# Mutating a nanobody against a DnaA-like protein from Pedobacter

The target, a Pedobacter DnaA-like protein or possibly one domain of it: MKPVHIMEMVAEVCGVTTADMQGASRLPDILFAKYITVMILTEDQTADSEIIALFPKHNRIGILYHCRDAFNDLILYNRLFKNWYLESIKRLGDD

The starting binder, a 113-residue nanobody: EVQLVESGGGVVQPGGSLRLSCVASRIPKRSRLTAWYRQTPGNQRDWLATINGMGIAVYADSVKGRFTVSRDNAKNTVYLQMNSLRPEDTALYYCRDIKNNYWGQGTLVTVSS

Predicted complex (target, then binder):
């Protein structure tokens, strides 16, 4: 599945739009969708440059490290975040 | 070239257990999303479970509670522990690297009395 299609699937799971994810919004649901997308693409071995290209407002490598750190924290303690991640990887496997 | 090799299949009685292994022939630069599937003749492959590089896994409802996926990153191996096996679990079992859509050749599990 191409990176943009993964982002679209995660947006659907989280109830947000890809436009919001590519914009500057800091609303929690949009941030969660961005963190999940970055982590799925990371573990799907997508090149860092391809991942950065999906987020034109944050075109720097540092955004990837922030998203990965946020994922590592939220996945342990936030039940909604974990449920959205699990649903996302379920859809990716069932595709 | 990346190859996935499943092993551990065999014949087992109902209620028995088996552990399947999925070994990647080349070491990936990062941990992968790895999934298990099974297929019976004339049917599409059924997704069973997916595991990420941190060991977080999700399961199909049909196997939740009976099957467990784990990984050993040092050995580049993903395992499928199957407990409380039923005749309906008889199938060819595959592992998959989701990004690259690489499939193993499969390992046959037969559950019969």
């Amino acid at each position: 599945m191409k990176p943009v299609h993964i982002m679209e699937m995660v947006a659907e799971v989280c109830g947000v739009t890809t436009a919001d994810m590519q914009g500057a919004s800091r609303l929690p649901d949009i941030l969660f969708a961005k963190y999940i997308t970055v982590m799925i693409l990371t573990e799907d071995q997508t090149a860092d440059s391809e991942i950065i290209a999906l987020f034109p407002k944050h075109n720097r490598i540092g955004i990837l490290y922030h998203c990965r750190d946020a994922f590592n924290d939220l996945i342990l303690y936030n039940r909604l975040f974990k449920n959205w991640y699990l649903e996302s990887i379920k859809r990716l496997g069932d595709d | 070239e990346v190859q996935l090799v499943e092993s551990g299949g065999g014949v087992v009685q109902p209620g028995g257990s088996l552990r399947l292994s999925c070994v990647a022939s080349r070491i990936p630069k990062r941990s992968r999303l790895t999934a298990w599937y099974r297929q019976t003749p004339g049917n599409q492959r059924d997704w069973l479970a997916t595991i990420n590089g941190m060991g977080i896994a999700v399961y199909a409802d049909s196997v939740k509670g009976r099957f467990t996926v784990s990984r050993d990153n040092a050995k580049n191996t993903v395992y499928l522990q199957m407990n409380s096996l039923r005749p309906e679990d008889t199938a060819l079992y595959y592992c998959r690297d989701i990004k690259n859509n690489y499939w193993g050749q499969g390992t046959l599990v037969t559950v019969s009395s």

Numbering runs sequentially along each chain rather than following an antibody scheme. All structures and binding effects here are inferred by computation, not observed in experiments.

The target site is mostly helical. Glu43, Asp44 and the loop residue Gln45 form a polar edge that faces the nanobody's CDR1 and CDR3. Hydrophobic target residues, including Ile75, Leu86 and Ile89, lie under CDR2, while the nanobody's framework residues Tyr37 and Trp47 meet the helix around target Gly93. Each candidate is built from the best design so far and compared with it.

## 1. P28R and T50R

Binder Pro28 grazes target Gln45, and binder Thr50 lies lightly against target Ile89 and Gly93. Computed binding goes down sharply, and no reliable pose emerges. Arginine may be too bulky so close to the helix, though either mutation could be responsible.

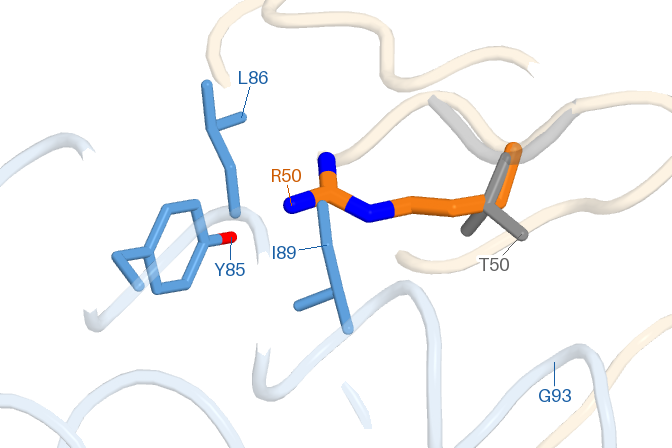
T50R overlaid on the earlier pose near target Ile89 and Gly93, with the old side chain gray, the new one orange and target residues blue. Each close-up shows one of several predicted models, with close polar atoms joined by dashes; the description keeps to bonds found in a majority of the models.

## 2. I56V and K99R

Binder Ile56 rests on target Ile75, while binder Lys99 lies against target Asp44 and hydrogen-bonds to it through the backbone. The pair takes computed binding far down. Arg99 forms a salt bridge with target Asp44, but Val56 trades target Ile75 for Tyr85, and binder Trp47 loses part of its packing. The lost packing may outweigh the new charge pair.

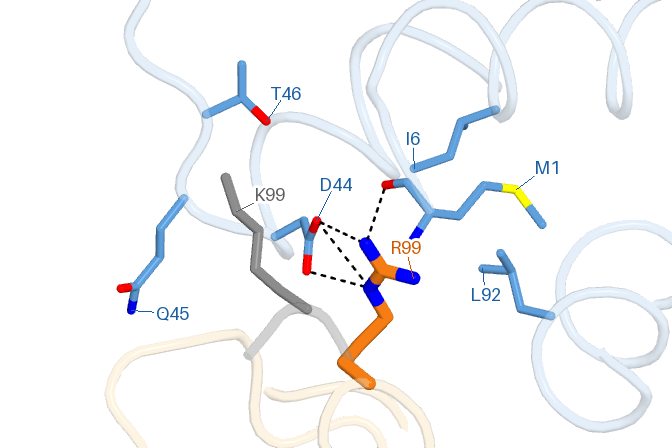
K99R beside target Asp44, Gln45 and Thr46.

## 3. N52D

Binder Asn52, in CDR2, hydrogen-bonds to target Glu43 and Tyr85. With aspartate, computed binding goes up, making this the best design so far. Asp52 gives up the Glu43 bond but keeps the one to target Tyr85, and both it and binder Ile56 now pack against that ring. A carboxylate is a good acceptor for a tyrosine hydroxyl, which may explain the gain.

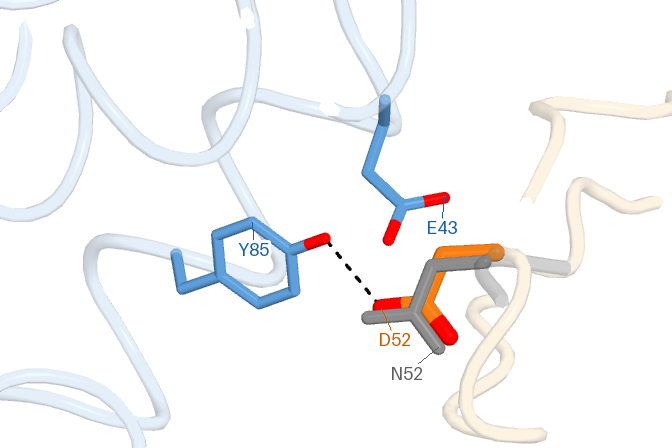
N52D with target Glu43 and Tyr85.

## 4. S31D, D52Q and K99Q

Binder Ser31 brushes target Glu43 and Gln45, Asp52 engages target Tyr85, and Lys99 bonds to the backbone of target Asp44 and Gln45. Computed binding drops steeply, leaving no dependable pose. Adding an acid and removing a lysine beside an acidic edge could hurt, as could lengthening residue 52.

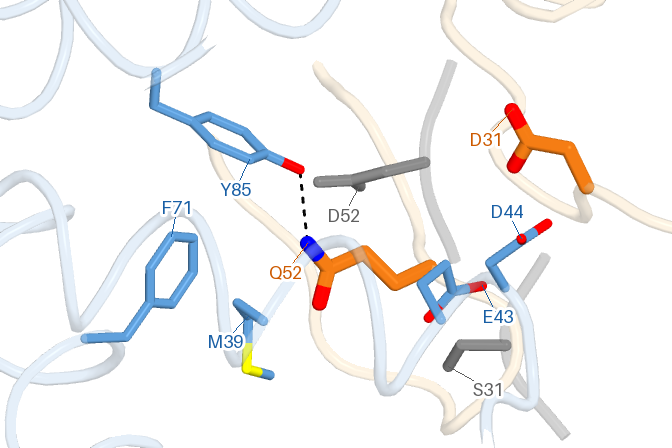
D52Q and S31D near target Glu43, Asp44 and Tyr85.

## 5. L33Y, D52I and I56T

Binder Leu33 leans on target Glu43, Asp52 bonds to target Tyr85, and Ile56 covers target Ile75 and Tyr85. Together the mutations send computed binding far down, and the pose is uncertain. Isoleucine cannot supply the side-chain hydrogen bond at 52, and threonine offers less hydrophobic surface at 56; both are plausible costs.

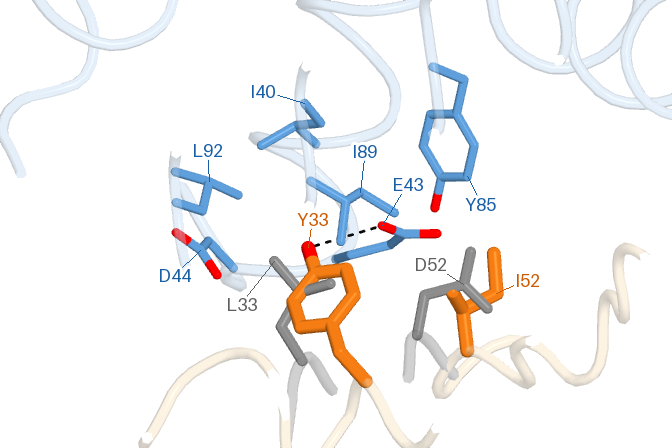
L33Y and D52I near target Glu43, Tyr85 and Ile89.

## 6. R32K

Binder Arg32, in CDR1, makes only glancing contact with target Glu43 and Gln45. Computed binding holds about level, and the mutation is not kept. Lys32 forms a backbone-to-backbone hydrogen bond with target Glu43. Either long, positive side chain seems acceptable here.

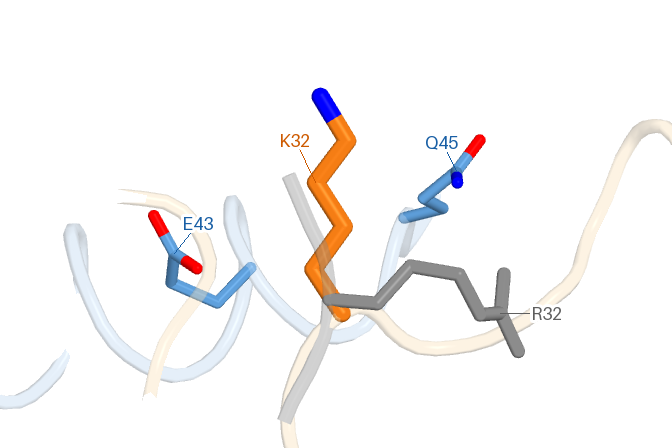
R32K with target Glu43 and Gln45.

## 7. T50N, A57L and R96K

All three binder residues touch the target lightly: Thr50 at Ile89 and Gly93, Ala57 at Leu86, and Arg96 at Leu92 and Gly93. Computed binding goes down by a wide margin, without a trustworthy pose. Such faint contacts do not explain the loss; these residues may help shape the nanobody itself.

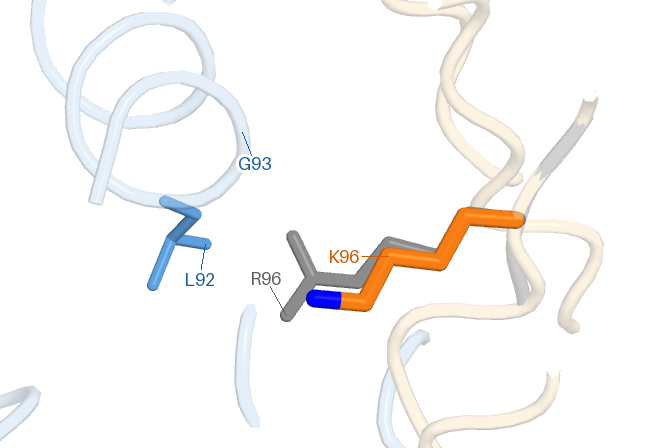
R96K overlaid on the earlier pose near target Leu92 and Gly93.

## 8. R30K, S31D and R32N

In the binder's CDR1, Arg30 packs against target Gln45, while Ser31 and Arg32 skim target Glu43 and Gln45. The result is a large fall in computed binding, with no clear pose. As in candidate 4, the mutations shift charge toward negative beside target Glu43 and Asp44, a possible source of repulsion.

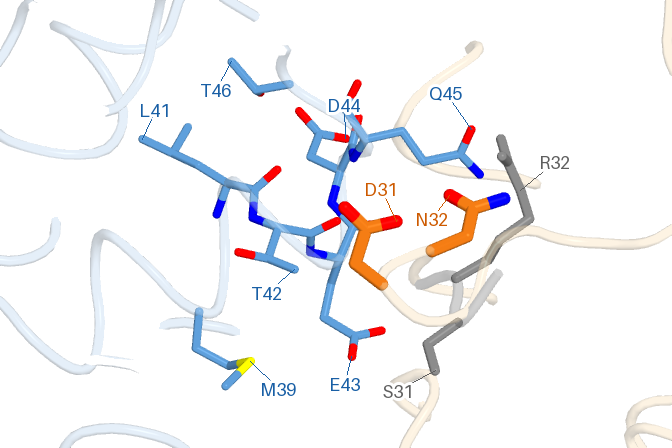
S31D and R32N overlaid on the earlier pose near target Glu43, Asp44 and Gln45.

## 9. A57P

Binder Ala57, in CDR2, just reaches target Leu86. Proline brings computed binding down. Its own contact is equally faint, but neighboring Ile56 loses its packing on target Tyr85. Proline restricts the backbone and may disturb how this strand presents its side chains.

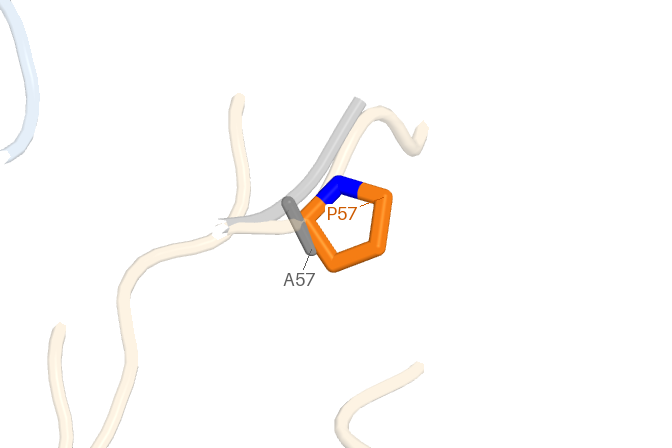
A57P, with no target residue close enough to draw.

## 10. L33Q and R96M

Binder Leu33 rests on target Glu43, and binder Arg96 grazes target Leu92 and Gly93. Computed binding goes far down, and no pose is well defined. One mutation makes a packing residue polar and the other removes a charge, but their effects cannot be separated.

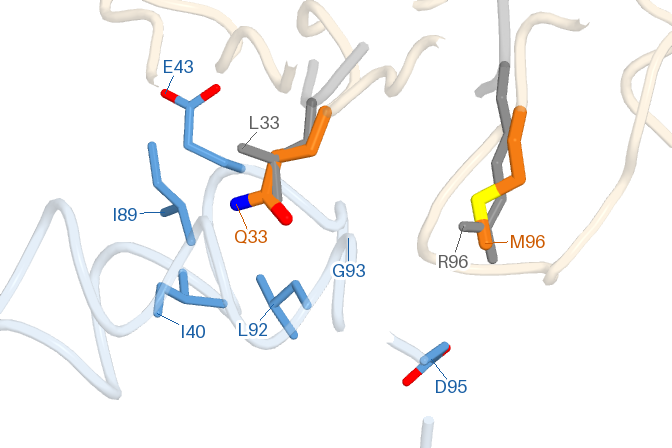
L33Q and R96M near target Glu43, Leu92 and Gly93.

## 11. K99R

Binder Lys99, in CDR3, packs on target Asp44 and bonds to the backbone of target Asp44 and Gln45. Computed binding is essentially unchanged, so lysine stays. Arg99 keeps the Asp44 contacts and loses the Gln45 bond. This tolerance casts suspicion on I56V in candidate 2, although that design still had Asn52.

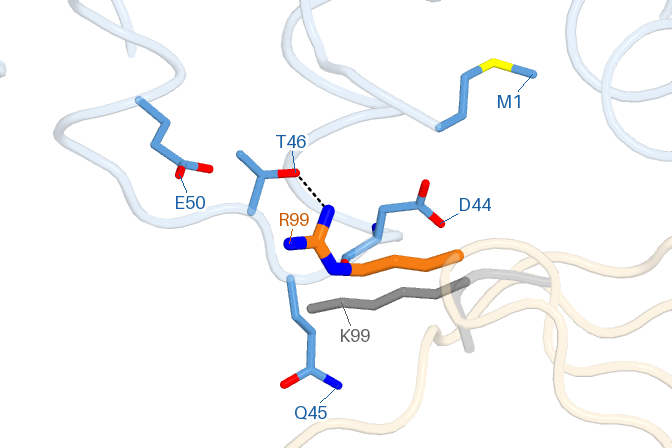
K99R near target Asp44, Gln45 and Glu50.

## 12. A57M

Binder Ala57 has only its faint contact with target Leu86. With methionine, computed binding goes down heavily. Met57 adds no real contact; binder Arg96 gains a bond to the backbone of target Gly93, but binder Trp47 comes away from target Gly93 and Asp94. A larger residue at 57 may unsettle nearby packing, which would also fit the proline and leucine candidates.

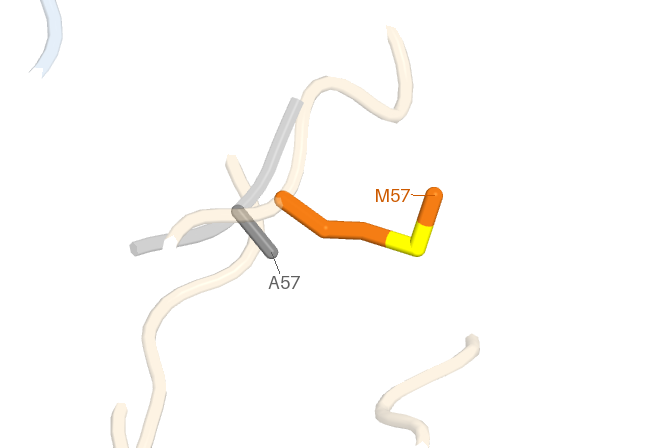
A57M, with no target residue within drawing range.

## 13. P28E and G53E

Binder Pro28 brushes target Gln45, and the backbone of binder Gly53 hydrogen-bonds to target Glu43. Computed binding goes down. Glu28 finds no steady partner, while Glu53 loses the backbone bond and presses against target Glu43. That meeting of like charges is a likely contributor.

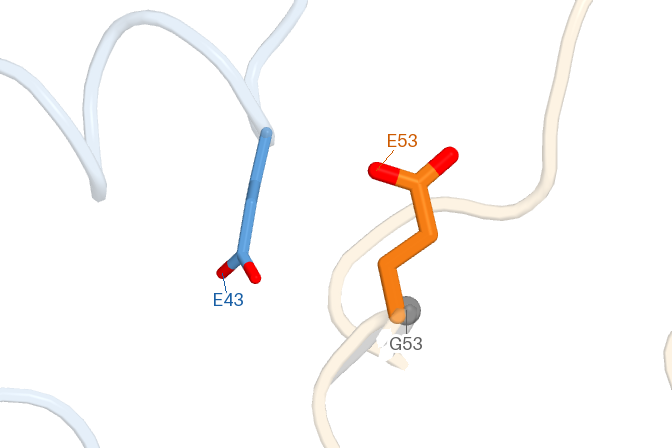
G53E beside target Glu43.

## 14. S31A and I56A

Binder Ser31 skims target Glu43 and Gln45, while binder Ile56 packs on target Ile75 and Tyr85. The two alanines lower computed binding greatly. Ala31 keeps the same light contacts, but Ala56 loses both partners and only grazes target Ile89. Lost hydrophobic coverage is the likelier cause, though it is not tested alone.

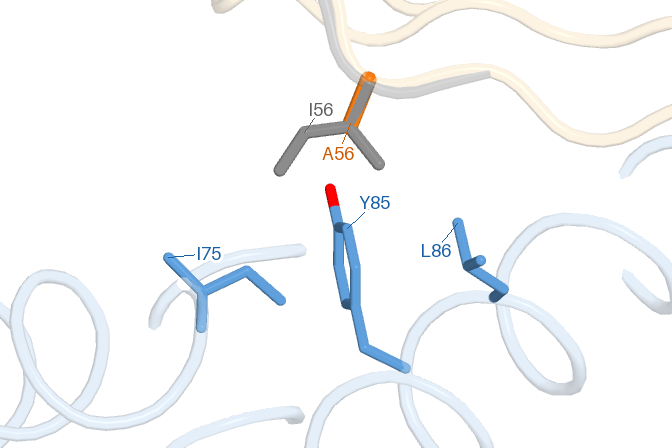
I56A with target Ile75, Tyr85 and Leu86.

## 15. S31M

Binder Ser31 sits loosely beside target Glu43 and Gln45. Computed binding stays about the same, and serine is retained. Met31 makes no lasting target contact, while binder Leu33 picks up target Ile89. Position 31 apparently tolerates a larger neutral residue in this design.

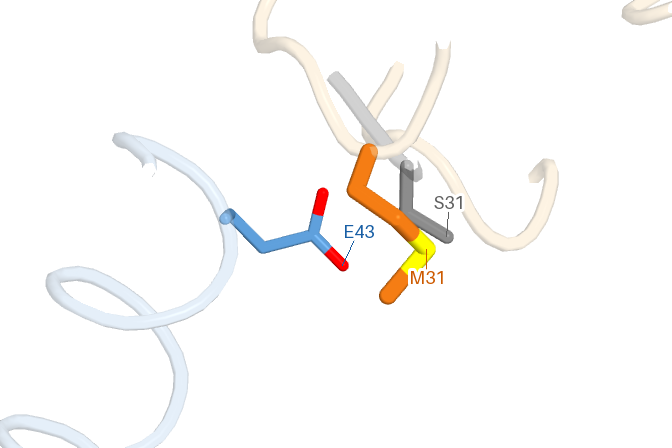
S31M near target Glu43.

## 16. R32K, I98L and N101S

Binder Arg32 lightly touches target Glu43 and Gln45, Ile98 now only grazes target Leu92 and Gly93, and Asn101 has no steady contact. Computed binding goes up, and all three mutations join the best design so far.

Lys32 packs on target Glu43 and bonds with it backbone to backbone. Leu98 settles against target Leu92, Ser101 stays clear, and binder Lys99 loses its packing on target Asp44. Since R32K alone was neutral, a better hydrophobic fit at 98 is a plausible reason, but it is not isolated.

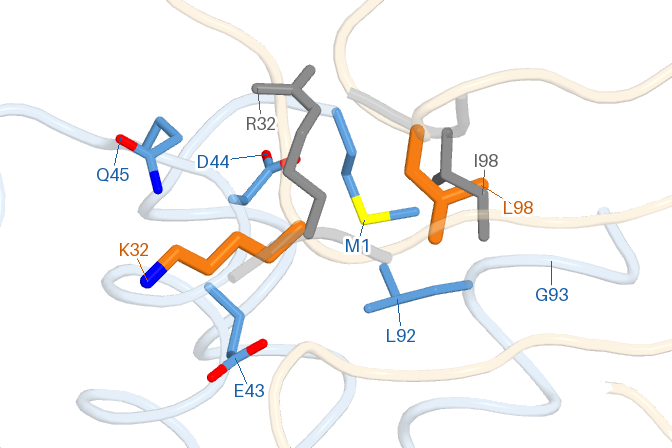
R32K and I98L near target Glu43, Gln45, Leu92 and Gly93.

## 17. K29Q and T34V

Binder Lys29 lies against target Gln45, and binder Thr34 makes no steady target contact. Computed binding rises, so both mutations are carried forward. Gln29 and binder Arg30 now each make a backbone hydrogen bond to target Gln45, and binder Lys99 packs on target Asp44 again. Val34 remains out of contact. The pair may work indirectly, by seating CDR1 better.

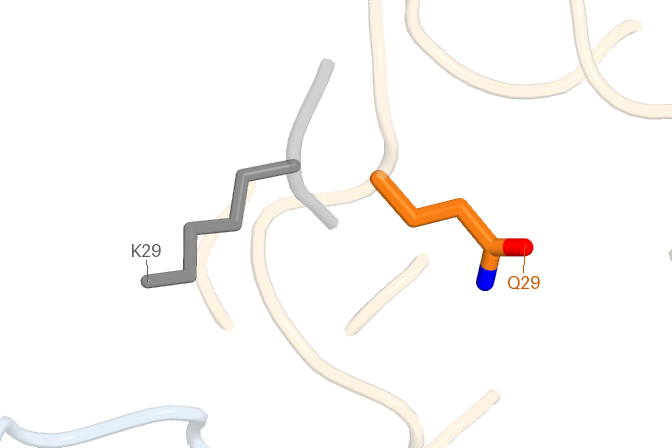
K29Q, with the old binder overlaid on the new pose and no target residue close enough to draw.

## 18. R30H and L98Y

Binder Arg30 bonds through its backbone to target Gln45, and binder Leu98 packs on target Leu92 and Gly93. Computed binding goes down markedly. His30 keeps its bond, and Tyr98 keeps the packing while adding a bond to the backbone of target Gly93. Binder Lys99 gains a bond to target Gln45 as Gln29 loses one. These contacts do not account for so large a fall.

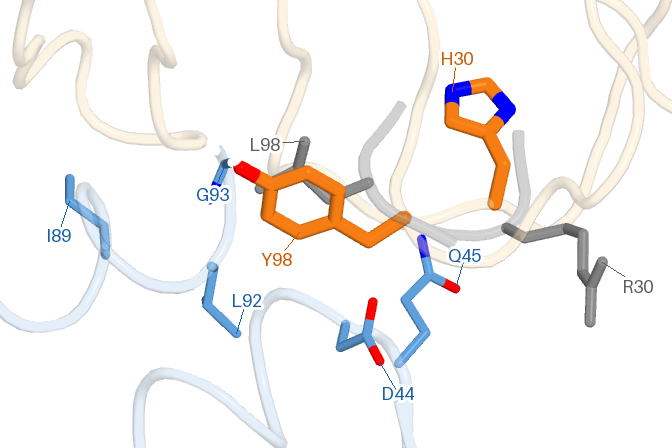
L98Y and R30H near target Gln45, Leu92 and Gly93.

## 19. S31N, D52Y and M54F

Binder Ser31 now hydrogen-bonds to target Asp44. Asp52 bonds to target Tyr85 while lying near the like charge of target Glu43, and Met54 packs on target Met39 and Phe71. Computed binding falls a long way, with no credible pose. Two new aromatic rings may overcrowd CDR2.

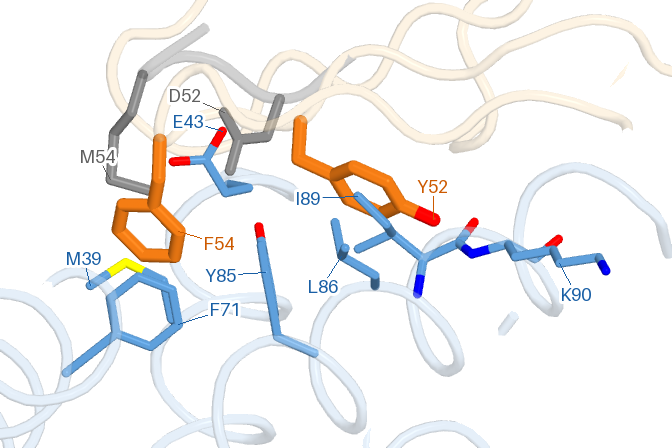
M54F and D52Y overlaid on the earlier pose near target Met39, Phe71 and Tyr85.

## What the predictions favor

The best design overall is candidate 17, carrying K29Q, R32K, T34V, N52D, I98L and N101S. Its computed binding is far above that of the start, and its interface is predicted with confidence.

Its sequence: EVQLVESGGGVVQPGGSLRLSCVASRIPQRSKLVAWYRQTPGNQRDWLATIDGMGIAVYADSVKGRFTVSRDNAKNTVYLQMNSLRPEDTALYYCRDLKNSYWGQGTLVTVSS

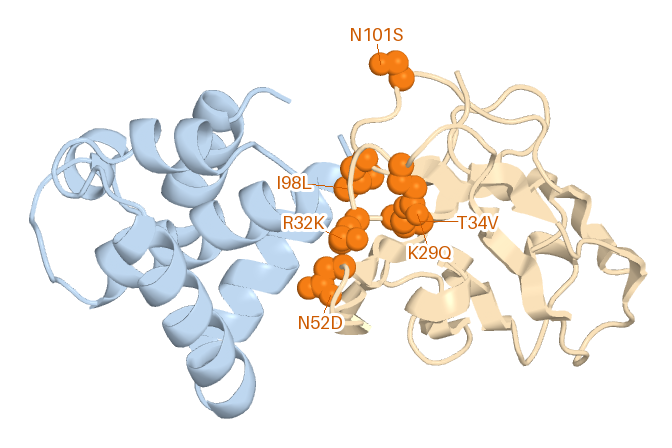
The final complex, with the target pale blue, the binder pale orange and side chains that differ from the start as orange spheres.

The predictions favor a binder whose CDR1 follows the target's Glu43–Gln45 edge, largely through backbone hydrogen bonds, with lysine or arginine at binder positions 32 and 99. At binder position 52 they favor aspartate to engage target Tyr85, the only mutation that improves computed binding on its own.

Hydrophobic side chains carry much of the remaining modelled interface: binder Met54 on target Met39 and Phe71, Ile56 on target Ile75 and Tyr85, Val58 on target Leu86, Ile89 and Lys90, and Leu98 on target Leu92. Binder Leu33 rests on target Glu43, and framework Tyr37 and Trp47 hold the region around target Gly93.

The clearest predicted liability is replacing binder Ala57 with proline or methionine. Evidence from combined mutations also argues against shrinking Ile56, enlarging residue 52, or placing acids at binder positions 31 and 53, close to the target's acidic edge.